Designing a small binder for a cupin mannose-6-phosphate isomerase

The starting design is a 63-residue minibinder that lays its second and third helices against the target, a cupin superfamily mannose-6-phosphate isomerase from Natronorubrum. Nothing here has been tested at the bench, and every structure and effect on binding is a model's prediction.

The target sequence is MDYSVVDPDELEPIEDRDCDLRLVSKSAGLENVAINRFRAEPGEQLPLAYHYHEQQEEAFIVQSGTLHVETPDGEYEVPAGSVFSVRPEAPQRAYNPADAETAVEVFAIGAPAVRGDAVKYEPDDE

The starting binder is SRYRERMEALLALPPSEDQAPLFREKRAVLAEINASGVSAAEKIEVRELARRFQDKHAPHRPR

Predicted structure:
Amino acid sequence: MDYSVVDPDELEPIEDRDCDLRLVSKSAGLENVAINRFRAEPGEQLPLAYHYHEQQEEAFIVQSGTLHVETPDGEYEVPAGSVFSVRPEAPQRAYNPADAETAVEVFAIGAPAVRGDAVKYEPDDE
Amino acid sequence: SRYRERMEALLALPPSEDQAPLFREKRAVLAEINASGVSAAEKIEVRELARRFQDKHAPHRPR
Repeated sequence: MDYSVVDPDELEPIEDRDCDLRLVSKSAGLENVAINRFRAEPGEQLPLAYHYHEQQEEAFIVQSGTLHVETPDGEYEVPAGSVFSVRPEAPQRAYNPADAETAVEVFAIGAPAVRGDAVKYEPDDE
Repeated sequence: SRYRERMEALLALPPSEDQAPLFREKRAVLAEINASGVSAAEKIEVRELARRFQDKHAPHRPR
């Protein structure tokens, strides 16, 4: 398959996640890059847990709404049209706060495309 | 409200091996209330309950 067009809304959602997750790069047959579309309603988070990746760097491309990201350095607010980047070993939790007015829609790109390199992060005593 | 009641019912359930049905219902409640005309205060309350649901049912390790 040399070329493909994937509409995330045509994919089946991953059902055991806090928010709507569509596995775009898997459907497109990409092997070196992970591309996932997240749509989080107010009160939902993108990851399974506050975590970091051992090898993968990530970019969150915000399509609509405002993405909030908890990190050890503090909170970041990422408006639509902006990109938030995360280096390997940097902990983060991306979410849409409960008092938001709209959903947030984000494409997350990760490289290399590895599974199982996410490590749960325990911040300073809950 | 009916949204609060649905979310409280989810919170009362123990974690299970197959969490997909629980997360599916949680997402449905939020999608429905967010599209509804109920007050902002009620929406925020239900969203906070959904956050507690995630905290209770989140796996110890990311998948």

The binder's helix 2 faces an acidic stretch of the target, Glu15 to Cys19, and reaches across to Glu41 and Glu44. Helix 3 runs past the target's Ala98, Asp99, Gln45 and Leu48, and the tail ends near its Lys120. Each trial changes the binder and is compared with the baseline, the best design so far.

What happens to binding in the first trial, Gln54→Ala/Pro59→Ala? It likely goes up. In helix 3, Gln54 touches the target's Asp18 and Gln45 and hydrogen-bonds to its Leu48 backbone, while Ala54 keeps only Asp18. Pro59 rests on the target's Leu48, while Ala59 just grazes its Lys120. Fewer contacts hardly explain a gain, but alanine favors a helix, so the pair may steady helix 3. Both changes enter the baseline.

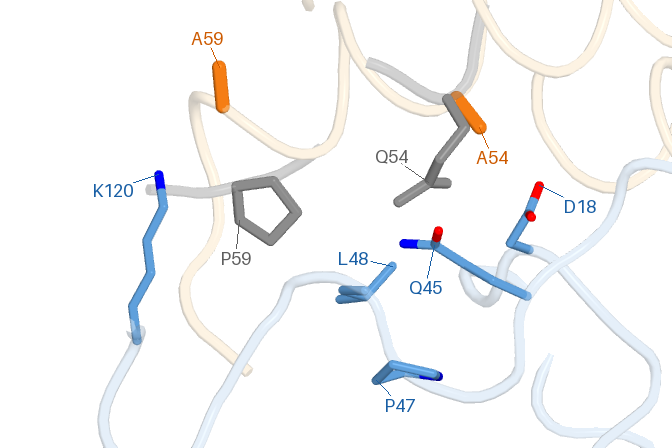
Gln54→Ala/Pro59→Ala near the target's Asp18, Gln45, Leu48 and Lys120, with old side chains gray, new ones orange and target residues blue. Here and below, any dashes link polar atoms that lie close in one sampled model; only those that persist from model to model count as bonds in the text.

Would you keep or cut Phe23→Ile/Ala58→Ile? Cut, as predicted binding worsens sharply. Phe23, in helix 2, lies across the target's Asp16, Arg17 and Asp18, whereas Ile23 reaches only Asp16. Ile58, in helix 3, gains contact with the target's Asp18 and Leu48, but helix 2 loses much of its hold on Glu15. Either the missing ring or the added bulk could be unseating it.

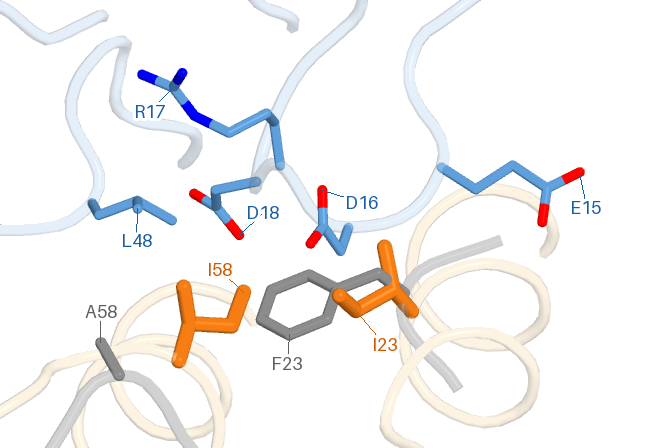
Phe23→Ile/Ala58→Ile beside the target's Glu15 to Asp18 and Leu48.

Is it true that Ala54→Asn would impair recognition of the target? True, according to the prediction. Asn54 recovers the contact with the target's Gln45 and the hydrogen bond to its Leu48 backbone, much as glutamine had them, and still does worse. Perhaps alanine's small size and taste for helices matter more here than polar contacts. Ala54 stays.

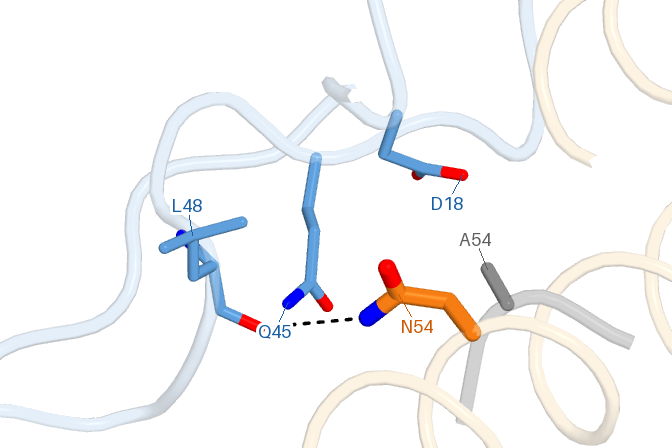
Ala54→Asn near the target's Asp18, Gln45 and Leu48.

With Ala20→Glu, does the binder become less sticky? Yes, it is predicted to be far less sticky. Ala20, in helix 2, sits against the target's Glu15, and the variant cannot be placed on the target with confidence. A longer, negative side chain probably crowds and repels this acidic loop. The change is dropped.

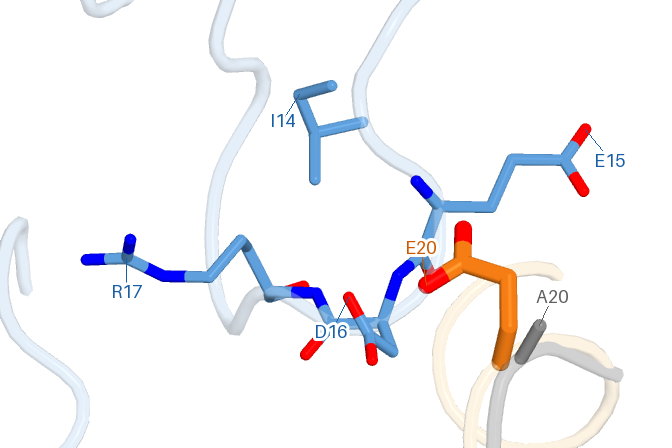
Ala20→Glu overlaid on the baseline pose, beside the target's Ile14 to Arg17.

How would you rate the effect of Glu48→Tyr on affinity? The model shows no discernible effect. The binder's Glu48, in helix 3, only brushes the target's Ala98, and tyrosine settles against it more fully. That extra contact seems worth little, so the baseline keeps glutamate.

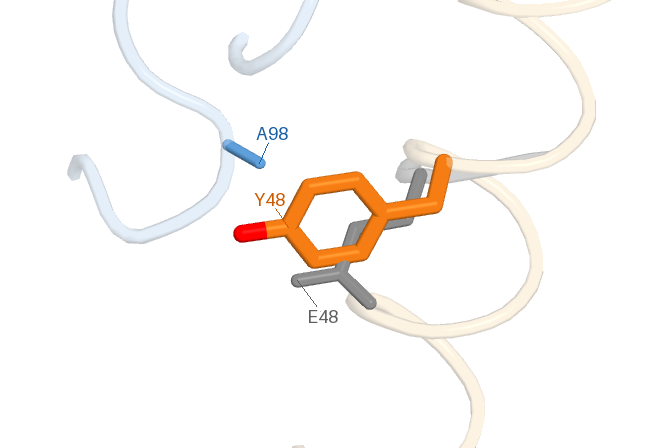
Glu48→Tyr next to the target's Ala98.

Where does binding go with Lys26→Pro? It likely falls steeply. Lys26, in helix 2, forms salt bridges with the target's Asp18 and Glu44 and hydrogen-bonds to the Asp18 backbone. Proline can do none of this and tends to break helices, and no reliable bound arrangement emerges. Lysine stays.

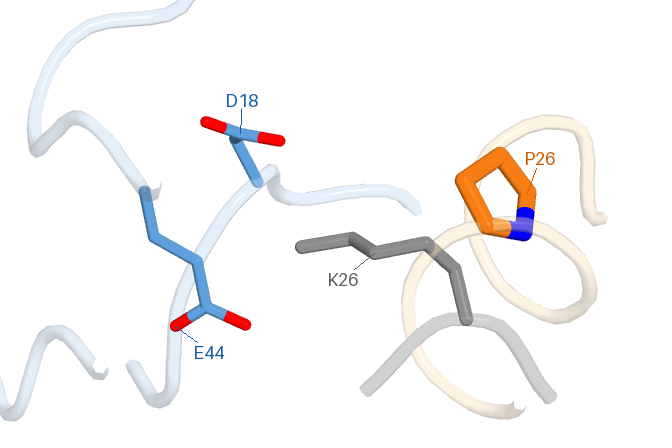
Lys26→Pro near the target's Asp18 and Glu44.

What is your call on Lys26→Ile/Ala59→Tyr? Cut, because modelled binding is much worse, with no dependable placement. Isoleucine is easier on a helix than proline but offers the target's Asp18 and Glu44 no charge. Tyrosine adds a large ring where Ala59 only skims the target's Lys120. The lost lysine is a plausible cause, though the ring may contribute.

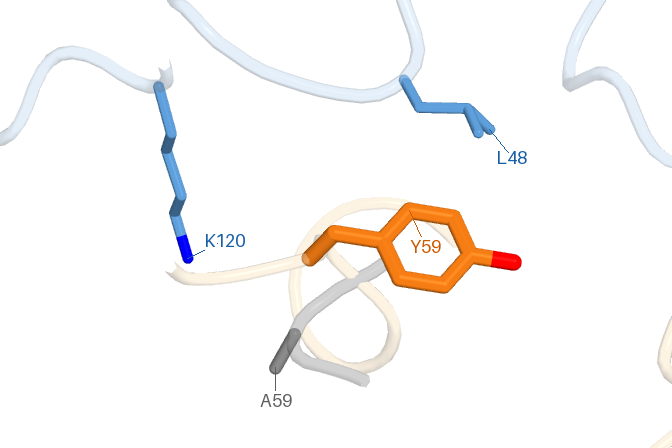
Ala59→Tyr overlaid on the baseline pose, near the target's Leu48 and Lys120.

Would Pro62→Leu impair recognition? No, recognition is predicted to improve. In the current baseline, Pro62 in the tail makes no lasting contact. Leucine reaches the target's Ala49 and Lys120, and its nonpolar side chain probably gives the tail a foothold, since even lysine has a greasy stem to lean on. Leu62 joins the baseline.

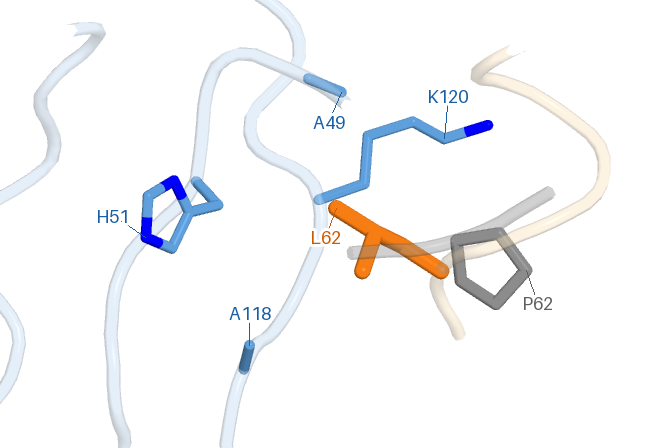
Pro62→Leu among the target's Ala49, His51, Ala118 and Lys120.

Does Lys26→Tyr leave the binder less sticky? Yes, far less in the model, which finds no convincing way to seat it. Tyrosine can donate a hydrogen bond but cannot replace the salt bridges to the target's Asp18 and Glu44. Proline, isoleucine and tyrosine all lack a positive charge, which suggests that charge is what this spot needs. Lys26 remains.

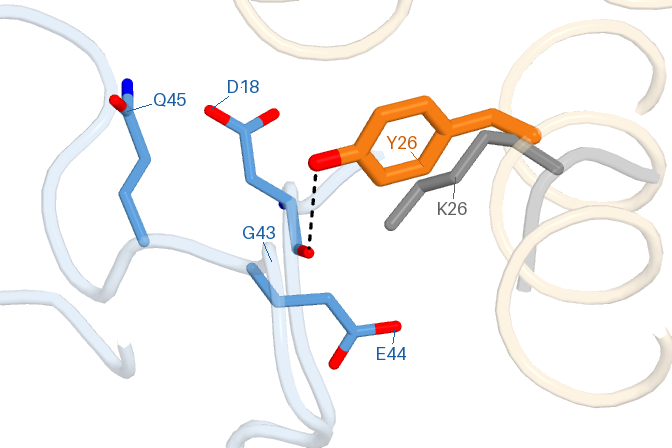
Lys26→Tyr near the target's Asp18, Glu44 and Gln45.

What does Ala20→Asn/Arg61→Lys do to affinity? Predicted affinity decreases greatly. Asn20 still touches the target's Glu15 and adds a hydrogen bond to it. Lys61, at the end of helix 3, keeps arginine's salt bridge to the target's Asp16 and its contact with Leu48, but loses the hydrogen bond to the Asp16 backbone. These modest differences do not explain so large a fall, and neither change can be blamed alone. Both are discarded.

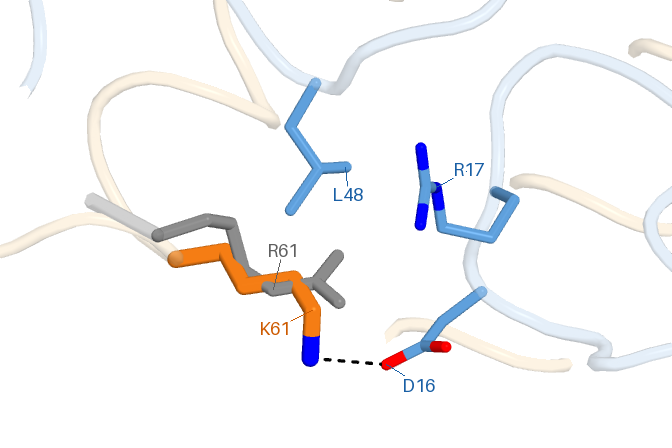
Arg61→Lys beside the target's Asp16, Arg17 and Leu48.

What happens to binding with Leu62→Gln/Arg63→Thr? It likely goes down. Leu62 leans on the target's Ala49 and Lys120, while Arg63 forms a salt bridge with the target's Glu54 and hydrogen-bonds to the backbone of its Gly116 and Lys120. Neither replacement holds a stable contact, so the tail appears to lose its nonpolar and charged attachments together. The baseline stands.

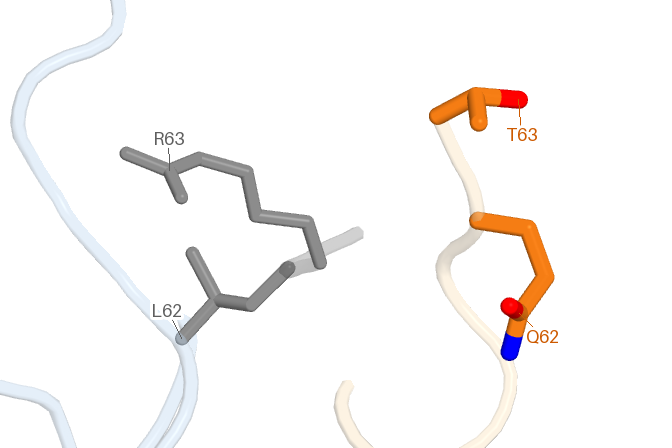
Leu62→Gln/Arg63→Thr with the old binder overlaid on the new pose and no target residue near enough to draw.

Should we keep or cut Arg27→Gly/Arg47→Gln? Cut, since computed binding is far worse and the binder's position becomes uncertain. Arg27, in helix 2, hydrogen-bonds to the backbone of the target's Glu15 and Arg17 and lies along Asp18 and Cys19. Arg47, in helix 3, touches the target's Pro42 and Ala98 and bonds to the Ala98 backbone. Glycine has no side chain and glutamine is shorter and neutral, so both helices may lose an anchor.

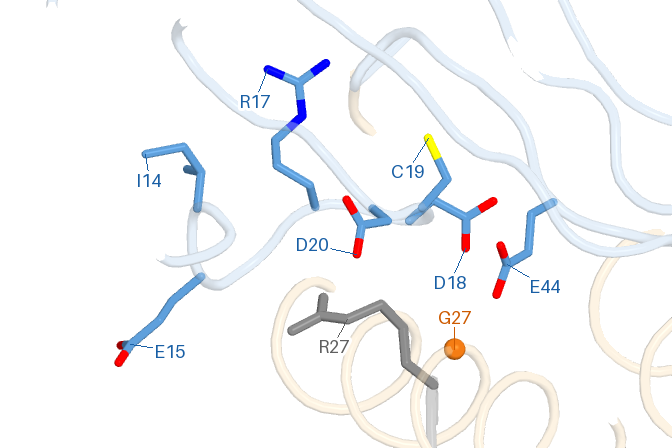
Arg27→Gly near the target's Glu15, Arg17, Asp18 and Cys19.

Is it true that Ile33→Leu/Arg51→Glu would impair recognition? Not true, as the model expects recognition to improve. Position 33, in helix 2, has no regular target contact with either residue. Arg51, in helix 3, forms a salt bridge with the target's Asp18 but also sits near the like charge of its Arg93. Glu51 gives up that bridge, rests against the target's Gly43 and hydrogen-bonds to its Ala98 backbone. Relief of the repulsion may help, as may a helix-friendly leucine, and the trial cannot separate them. Both are carried forward.

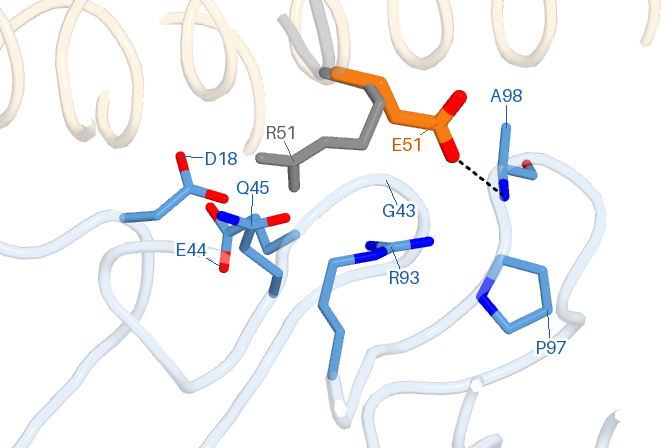
Arg51→Glu among the target's Asp18, Gly43, Arg93 and Ala98.

Does the binder become less sticky with Arg47→Asp? Yes, much less by prediction, and no trustworthy complex results. Aspartate is probably too short to span the target's Pro42 and Ala98, cannot donate arginine's hydrogen bond, and brings negative charge to an acidic surface. The earlier glutamine variant also fits a need for length and positive charge. Arg47 is retained.

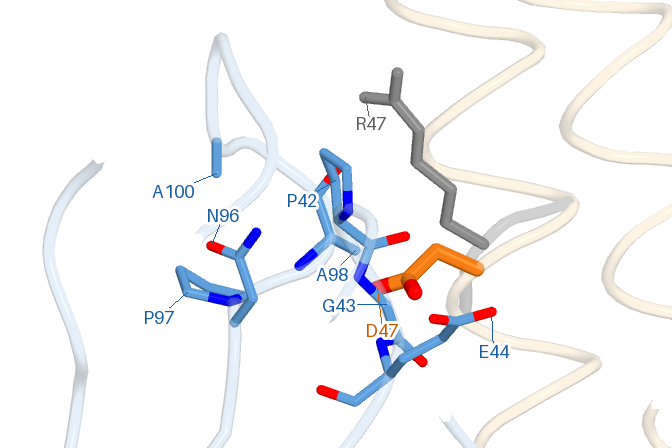
Arg47→Asp overlaid on the baseline pose, near the target's Pro42, Glu44 and Ala98.

How does Ile44→His/Ala54→Asn affect affinity? Expected affinity drops heavily, and the binder's placement is in doubt. Ile44, in helix 3, fits against the target's Ala98 and Asp99, and Ala54 against its Asp18. Asn54 alone was a milder setback in an earlier baseline, so the polar histidine ring may add harm of its own. Neither change is kept.

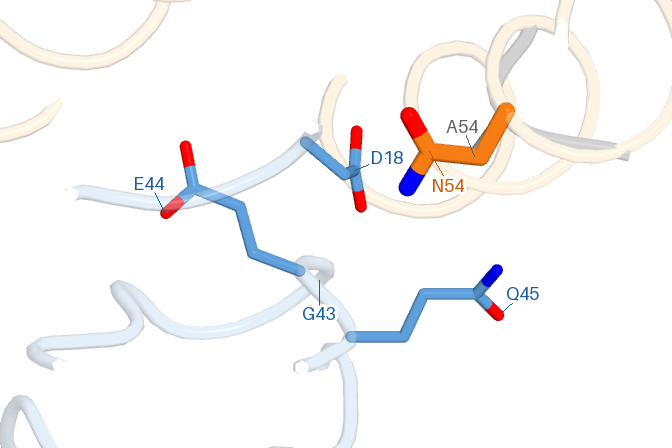
Ala54→Asn overlaid on the baseline pose, near the target's Asp18, Glu44 and Gln45.

And what happens to binding with Phe23→Asn/Ile44→Tyr? It likely goes far down. Asn23 only skims the target's Glu15 to Arg17, where phenylalanine covers Asp16 to Asp18. Tyr44 keeps isoleucine's contacts with the target's Ala98 and Asp99. The visible loss is at position 23, as with isoleucine there, though a ring at 44 may also be costly. The baseline is unchanged.

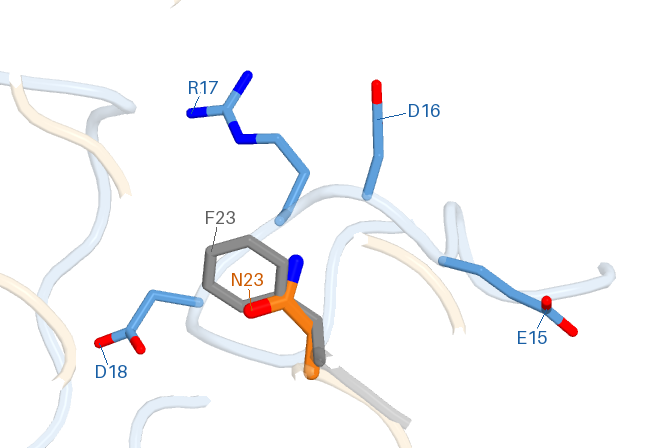
Phe23→Asn beside the target's Glu15 to Asp18.

The best design overall carries Ile33→Leu/Arg51→Glu/Gln54→Ala/Pro59→Ala/Pro62→Leu. It is predicted to bind far better than the start, with a confidently modelled interface.

Its sequence is SRYRERMEALLALPPSEDQAPLFREKRAVLAELNASGVSAAEKIEVRELAERFADKHAAHRLR

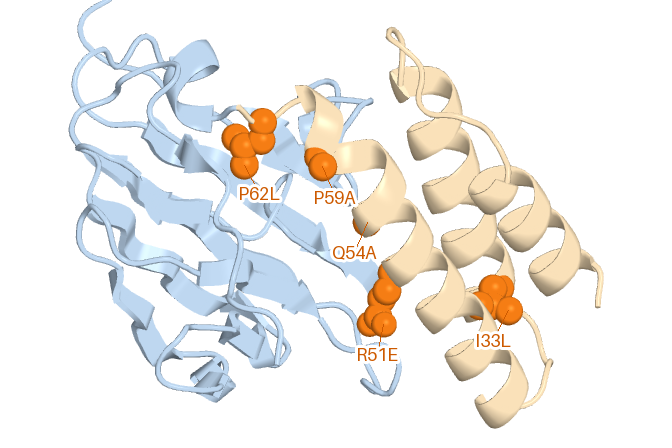
The final complex, with the target pale blue, the binder pale orange and side chains that differ from the start as orange spheres.

So what does this target want? The predictions favor long, positive side chains that reach its acids and backbone: the binder's Lys26 at Asp18 and Glu44, and Arg47 at Pro42 and Ala98. Arg27 and Arg61 on the target's Glu15 loop, and Arg63 in the tail, look similarly useful, though each was changed only alongside another residue. Charge seems to need local judgment, because near the target's Arg93 the favored design has glutamate at binder position 51.

Elsewhere on the binder, the predictions favor small alanines at 20 and 54 and a nonpolar leucine at 62, which finally lies against the target's Ala49 and Ala118 to Lys120. On evidence from paired changes, they also favor a broad aromatic ring at 23, isoleucine at 44 and alanine at 58 and 59. They argue against removing the charge at 26, putting acids at 20 or 47, and enlarging the favored alanines just to gain contacts.